Redesigning a minibinder for an ester cyclase

The target was an ester cyclase from Pedosphaera parvula, possibly one domain of the full protein: MRNGRTTLYNLMAKENATVVARWFEEVWNQGKVSTINELMAKDGLAYGLGAGPIHGPKGFLPFFQQIKSAFPDVNIKCEQFVTEGDLVATRWSATMTHGGHFLGKESTGKQVKTDGMSICRIRDGQILESWNNWDLHGVMQQLG

The starting design was a minibinder of 69 residues: DDEEIEELLKLILVYFKMIIRKLKVIREVIEDGEDNEEIKEEFKELIELIKELKKLFKILVEMIEEEEE

The site on the target ran from a largely greasy helical stretch (L8, L11, M12), past E15 and a loop carrying D124 and G125, to a charged cluster of R22, E26, K32 and E38. The binder faced it with two helices, the first making most of the contacts. Every structure and binding effect described here came from a model's prediction, with nothing measured. Each candidate was made from the reference, the best design so far, and compared with it. Swaps always refer to binder residues.

1. The first candidate combined V14→T, K22→Y, E42→D and L56→F, and was predicted to bind far worse. The model could not place it on the target with confidence. In the starting design, K22 had formed a salt bridge with target E38, and E42 with target K32. Removing one charge and shortening the other side chain may have undone those pairings, but no single swap could be blamed.

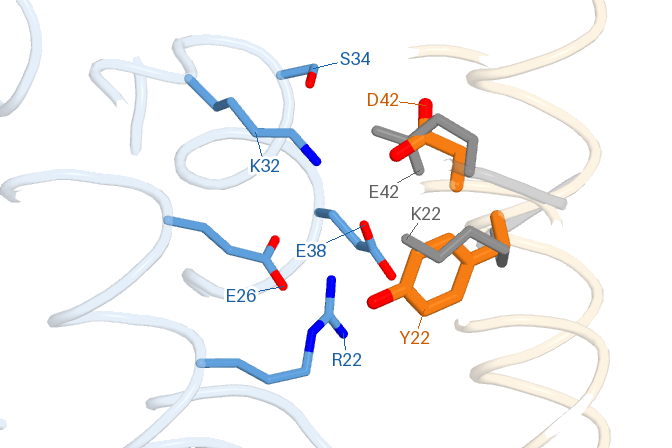
K22→Y and E42→D overlaid on the earlier pose near target R22, E26, K32 and E38, with old side chains gray, new ones orange and target residues blue. Here and below, any dashes link polar atoms that lie close in one sampled model; a bond that most other predictions lack is treated as absent in the text.

2. E4→R, M18→G, K22→A and E52→D were strongly disfavored by the calculation, again leaving no reliable pose. E4 had hydrogen-bonded to the backbone of target R5, where an arginine would bring like charges together. Glycine removed the side chain that had rested on target G125, and it also tends to destabilize helices. Alanine could not supply K22's salt bridge.

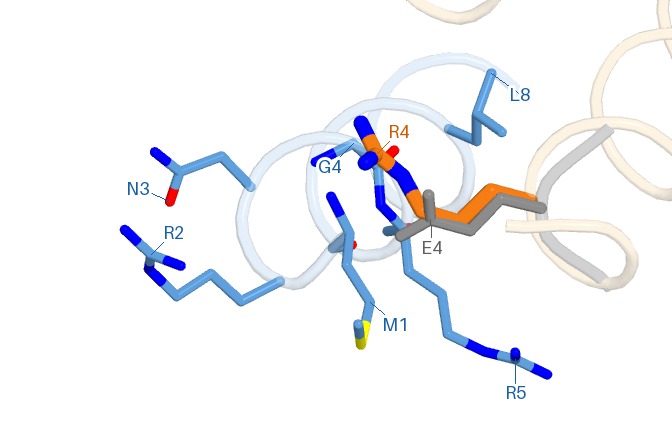
E4→R overlaid on the earlier pose beside target G4, R5 and L8.

3. With E41→Q and E45→Q, the design was predicted to bind far better. E45 had formed salt bridges with target R22 and K32, but also sat near the negative E26 and E38. Neutral Q45 hydrogen-bonded to both R22 and E26, as an amide can both accept and donate. Q41 only grazed the target, so relief of repulsion at 45 was the likelier explanation, though the swaps were not separated. This became the reference.

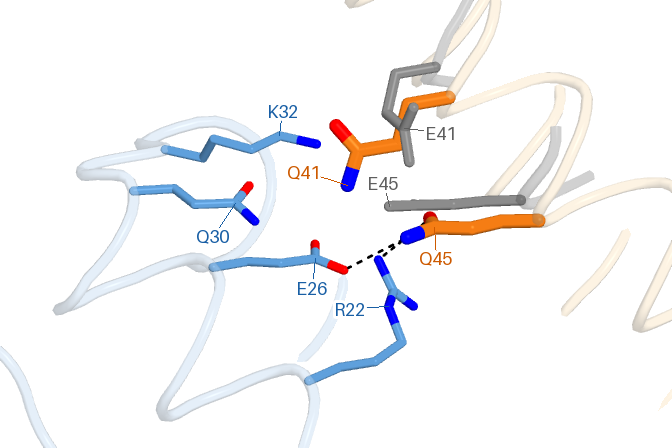
E45→Q and E41→Q with target R22, E26, Q30 and K32.

4. E7→D, L8→V and E68→M left predicted binding about the same. D7 gained a salt bridge to target R5 while binder E4 lost one, perhaps an even trade. The smaller V8 still packed against target L8, and position 68 made no lasting contact. The reference stayed.

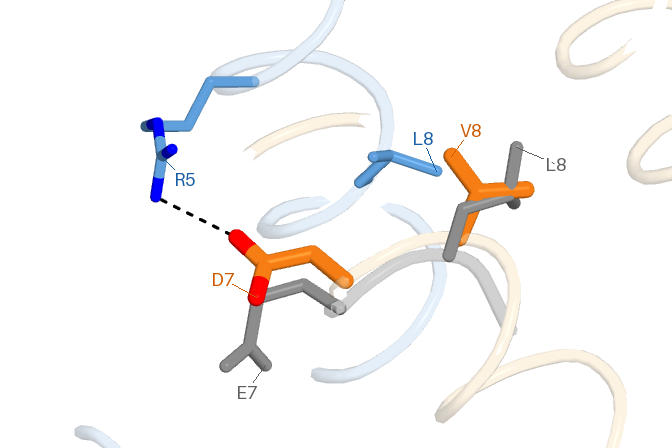
E7→D and L8→V beside target R5 and L8.

5. The calculation was also indifferent to L8→V, L11→A, V14→T and D35→P. Alanine at 11 still reached target M12, and T14 added a hydrogen bond to target D124. Binder Y15 gained packing on target L11 and M12, but V8 now only brushed target L8. P35 lay in a loop off the interface. Gains and losses may have cancelled, and nothing was kept.

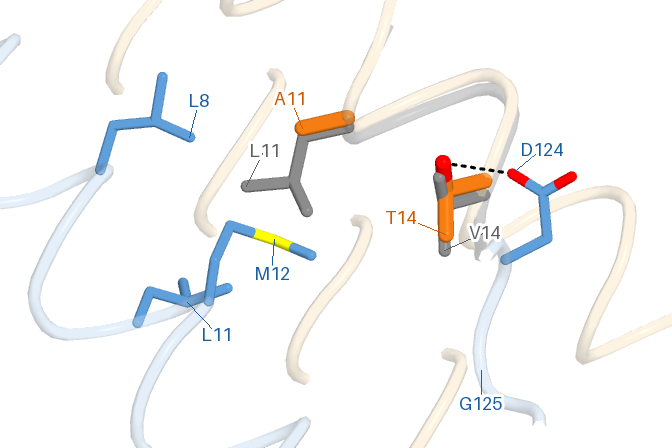
V14→T and L11→A near target L8, L11, M12 and D124.

6. L9→Q, V14→T, M63→L and I64→L made no appreciable difference to the prediction. T14 stayed against target D124, this time without the hydrogen bond. L63 gave up methionine's packing on target G4 and L8, while positions 9 and 64 had no steady contact. The reference was unchanged. Threonine at 14 had now been tolerated twice, so it was unlikely to explain candidate 1 alone.

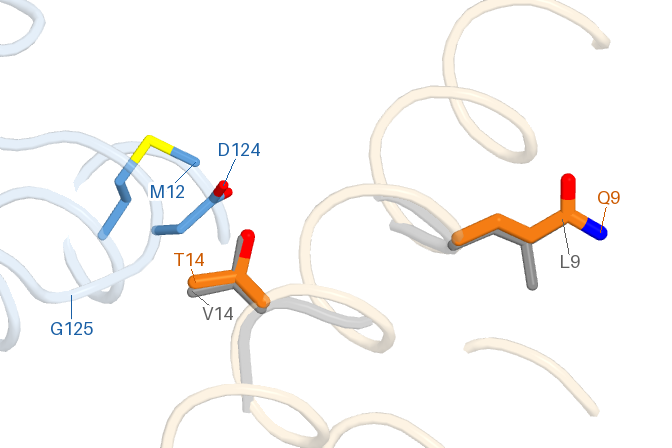
V14→T and L9→Q with target M12, D124 and G125.

7. A candidate carrying L11→A, E52→T and M63→L was predicted to bind better. A11 touched the target only lightly, and binder Y15 settled against target M12, perhaps using the freed space. T52 packed on target L11, a greasy partner that glutamate had hardly touched, and L63 met target M1. The swaps at 11 and 63 had each appeared in neutral candidates, which pointed to T52 or to the combination. All three entered the reference.

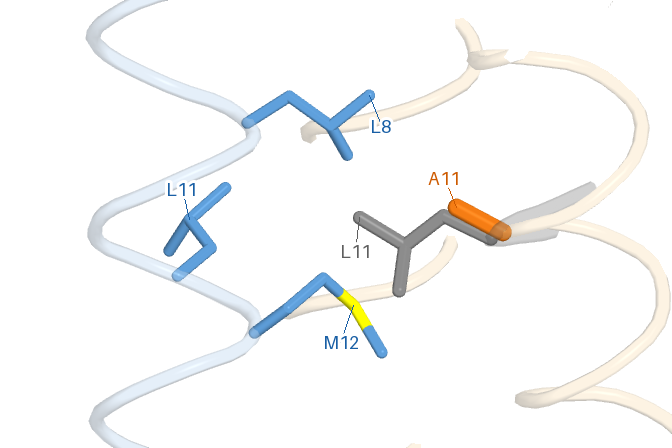
L11→A facing target L8, L11 and M12.

8. V14→F, E38→H and L63→F drew a much worse prediction. Where valine had packed on target D124, the ring of F14 also reached M12, E15 and G125. Binder H38 packed on target K32, but F63 lost contact and binder Y15 came off target M12. A bulky ring at 14 may have displaced its neighbor, so touching more residues need not mean fitting better.

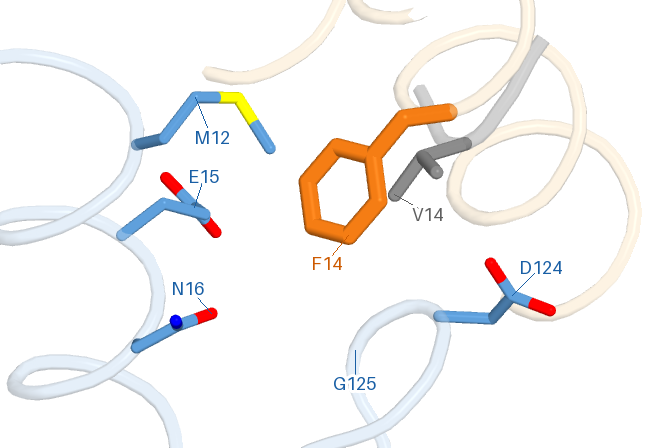
V14→F among target M12, E15, D124 and G125.

9. The calculation strongly disfavored L8→F, K17→N, R21→K and L49→F. F8 extended its packing to target G4, while F49 made only glancing contacts. The clearer losses were at the target's loop: short, neutral N17 gave up the salt bridge to D124, and K21 hydrogen-bonded to Q126 instead of the D124 backbone. Losing hold of D124 plausibly outweighed the added packing.

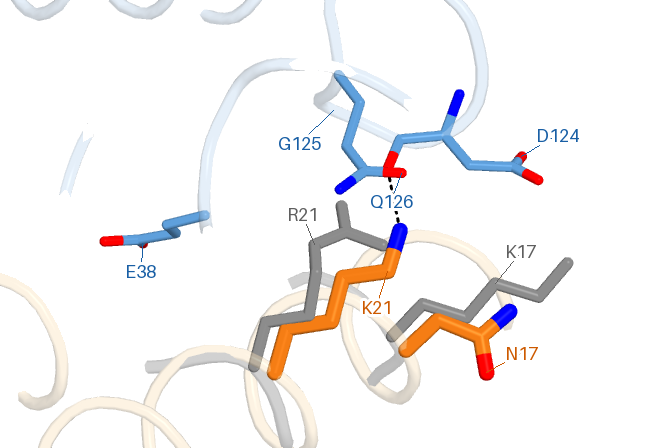
R21→K and K17→N near target D124, G125 and Q126.

10. A11→V, Y15→L, K17→M and Q45→R were together predicted to bind far worse. V11 packed on target L8 and M12, but L15 kept neither tyrosine's packing nor its hydrogen bond to target E15. M17 touched target D124 without a charge to pair with it. R45 formed a salt bridge with target E26 while sitting near the positive R22 and K32, mirroring the conflict that glutamate had faced there.

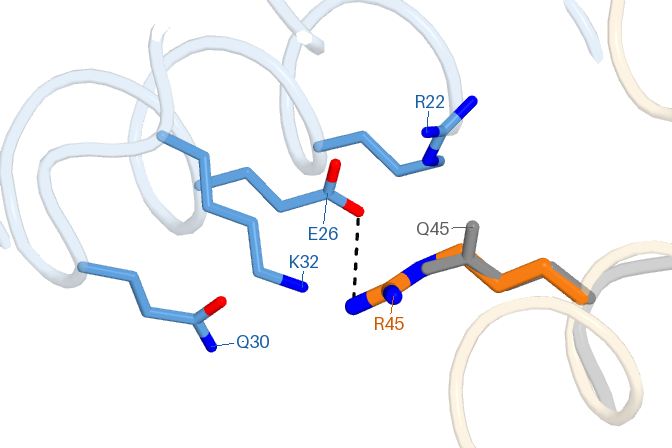
Q45→R amid target R22, E26, Q30 and K32.

11. L8→R with R21→Q was heavily disfavored, and no trustworthy bound pose emerged. Arginine replaced a leucine that had packed on target L8, putting a positive charge in the vicinity of target R5. Glutamine may have been too short to reproduce R21's hydrogen bond to the target D124 backbone. Without a pose, both explanations remained guesses.

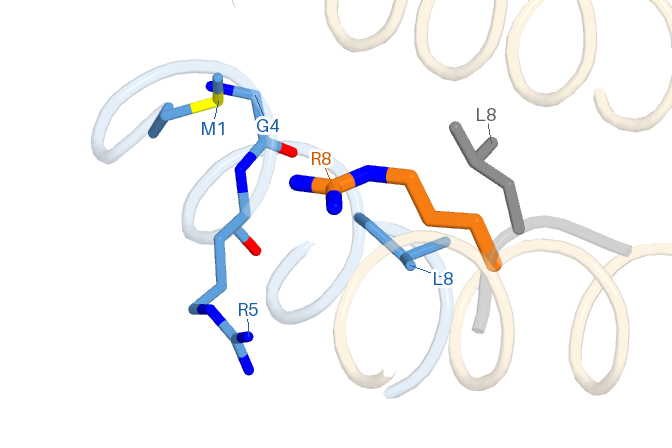
L8→R with target G4, R5 and L8.

12. Y15→R and V25→I were predicted to weaken binding. R15 formed a salt bridge with target E15 but lacked tyrosine's packing on M12, and binder K17 stopped packing on target D124. I25 rested on target E38 as valine had. The likely lesson was that a charge pair could not replace a ring serving both greasy and polar neighbors.

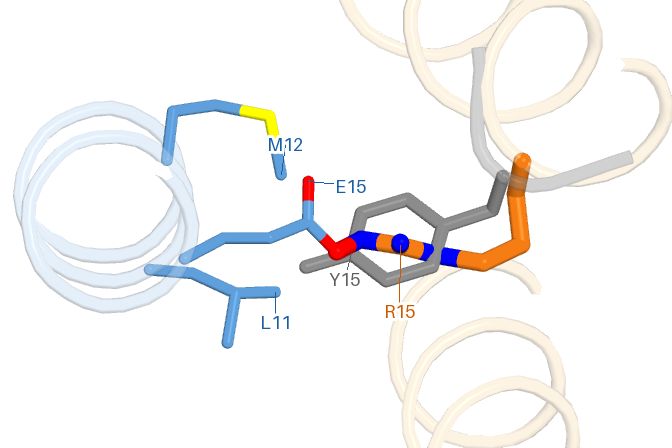
Y15→R beside target L11, M12 and E15.

13. The prediction was far worse for E4→N, K22→R, V25→L and E67→Y. R22 of the binder kept the salt bridge to target E38, L25 still packed there, and Y67 stayed clear of the target. N4 hydrogen-bonded to target R5 but lost glutamate's packing and backbone bond, and binder Q45 lost its bond to target E26. These modest changes did not fully explain so large a drop.

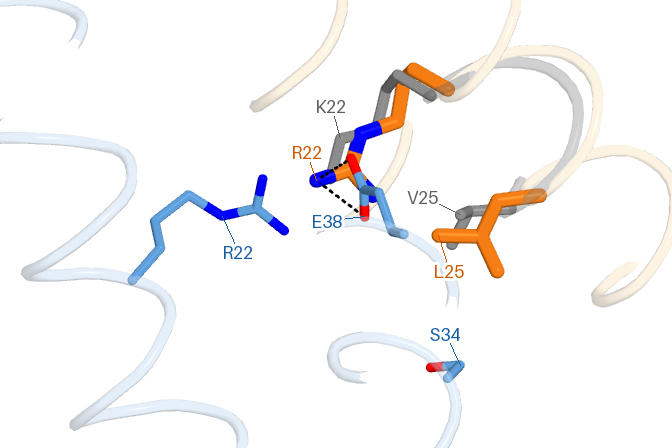
K22→R and V25→L near target R22, S34 and E38.

14. E7→D, L8→K and L63→I were disfavored by the calculation. K8 still packed on target L8 and added a hydrogen bond to the backbone of target G4. D7, like the glutamate before it, only skimmed the surface, and I63 lost the contact with target M1. That loss, or a positive charge near target R5, may have outweighed the new bond.

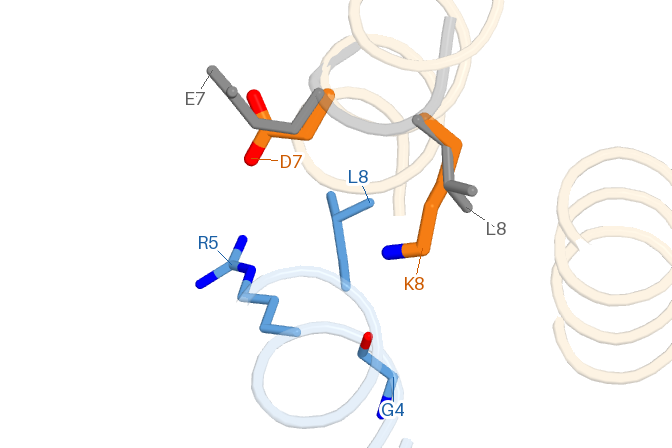
L8→K and E7→D with target G4, R5 and L8.

15. The candidate with L8→Y, I20→K, I59→M and E69→Q was predicted to bind better. Y8 packed on target G4 and L8 and hydrogen-bonded to the G4 backbone, combining what phenylalanine and lysine had each offered, without a charge. M59 packed on target T7, which isoleucine had scarcely reached. K20 and Q69 made no steady contact, so Y8 and M59 were the probable contributors. All four swaps were carried into the new reference.

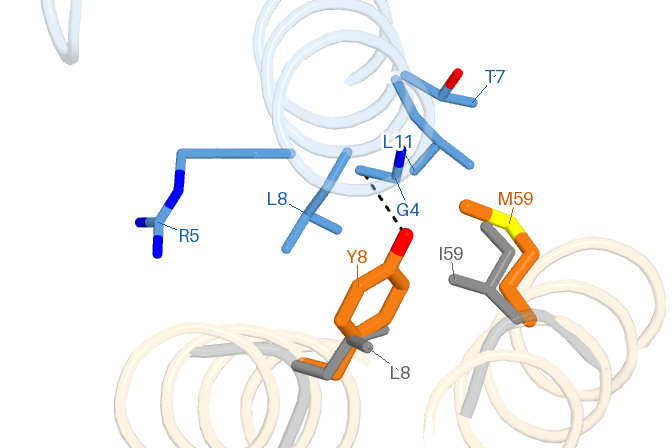
L8→Y and I59→M against target G4, T7, L8 and L11.

16. Y8→E, K55→L and L56→Y made predicted binding much worse. L55 and Y56 packed on target L11 just as their predecessors had, but E8 lost all of tyrosine's contacts. Along the same helix, E4 lost its bond to the target R5 backbone, A11 left target M12 and Y15 left target L11. A carboxylate facing a greasy surface may have loosened that whole stretch.

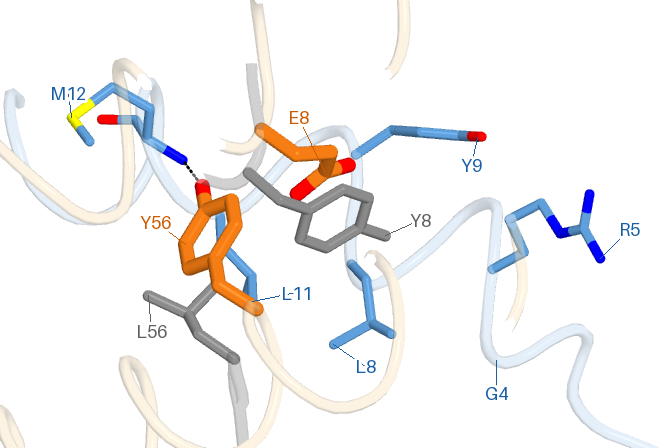
L56→Y and Y8→E near target G4, L8, L11 and M12.

17. E3→W, Y15→K, Q45→W and L49→M were predicted to bind worse. W3 packed on target R5, and M49 touched the target only faintly. K15 paired with target E15 but gave up packing on L11 and M12, echoing the arginine tried there. W45 packed on target T18 and R22 and kept a hydrogen bond to E26, but not to R22. The added bulk apparently did not repay these losses.

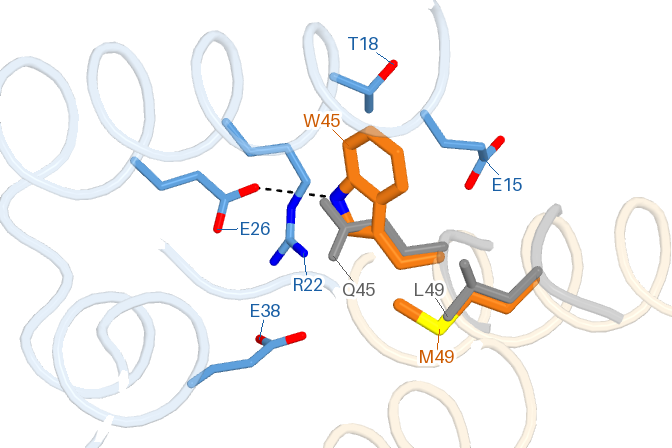
Q45→W and L49→M with target T18, R22, E26 and E38.

18. A11→S and K22→S were strongly disfavored by the calculation. S11 packed on target M12 as alanine had, though a hydroxyl is less suited to that greasy setting. S22 barely reached target E38, so the salt bridge was gone, and binder E42 now lay near the like-charged target E26. The missing lysine seemed the likelier cause, although neither swap was tested alone.

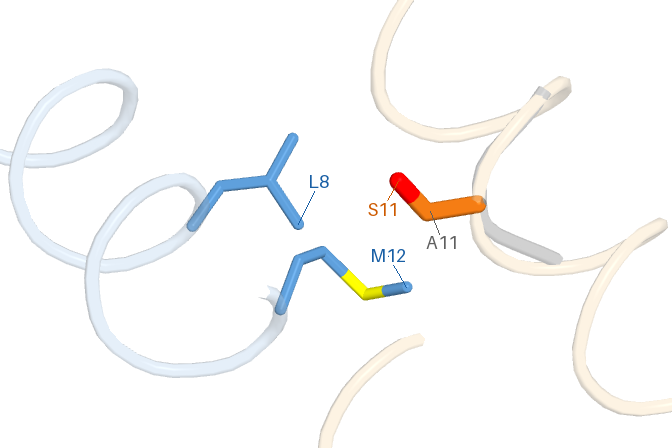
A11→S next to target L8 and M12.

The best design overall was candidate 15, which had a confidently modelled interface and was predicted to bind far better than the start. It carried L8→Y, L11→A, I20→K, E41→Q, E45→Q, E52→T, I59→M, M63→L and E69→Q.

Its sequence was: DDEEIEEYLKAILVYFKMIKRKLKVIREVIEDGEDNEEIKQEFKQLIELIKTLKKLFKMLVELIEEEEQ

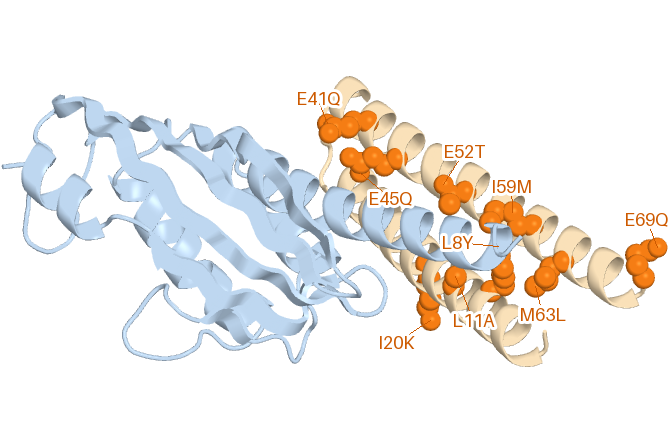
The final complex, with the target pale blue, the binder pale orange and side chains that differ from the start as orange spheres.

Since swaps always came in groups, what this target wanted has to be inferred from patterns. Along the greasy stretch, the predictions favored tyrosines at binder positions 8 and 15, each pairing ring packing with a hydrogen bond, to the target G4 backbone and E15 respectively. Between them, they favored a small alanine at 11 and a compact valine or threonine at 14. From the second helix, T52, K55 and L56 covered target L11, and M59 reached target T7.

At the polar parts of the site, the predictions favored keeping E4 at target R5, K17 and R21 at D124, and K22 at E38, with M18 and V25 packing alongside and E42 paired with target K32. The largest predicted gain came with neutral glutamines at 41 and 45, the latter bonding to both target R22 and E26. The calculation disfavored every candidate with a charge at 8 or 15, a ring at 14, or a replacement for K17, R21 or K22, even a conservative one. It also argued against a charge at 45, where either sign met a repelling neighbor.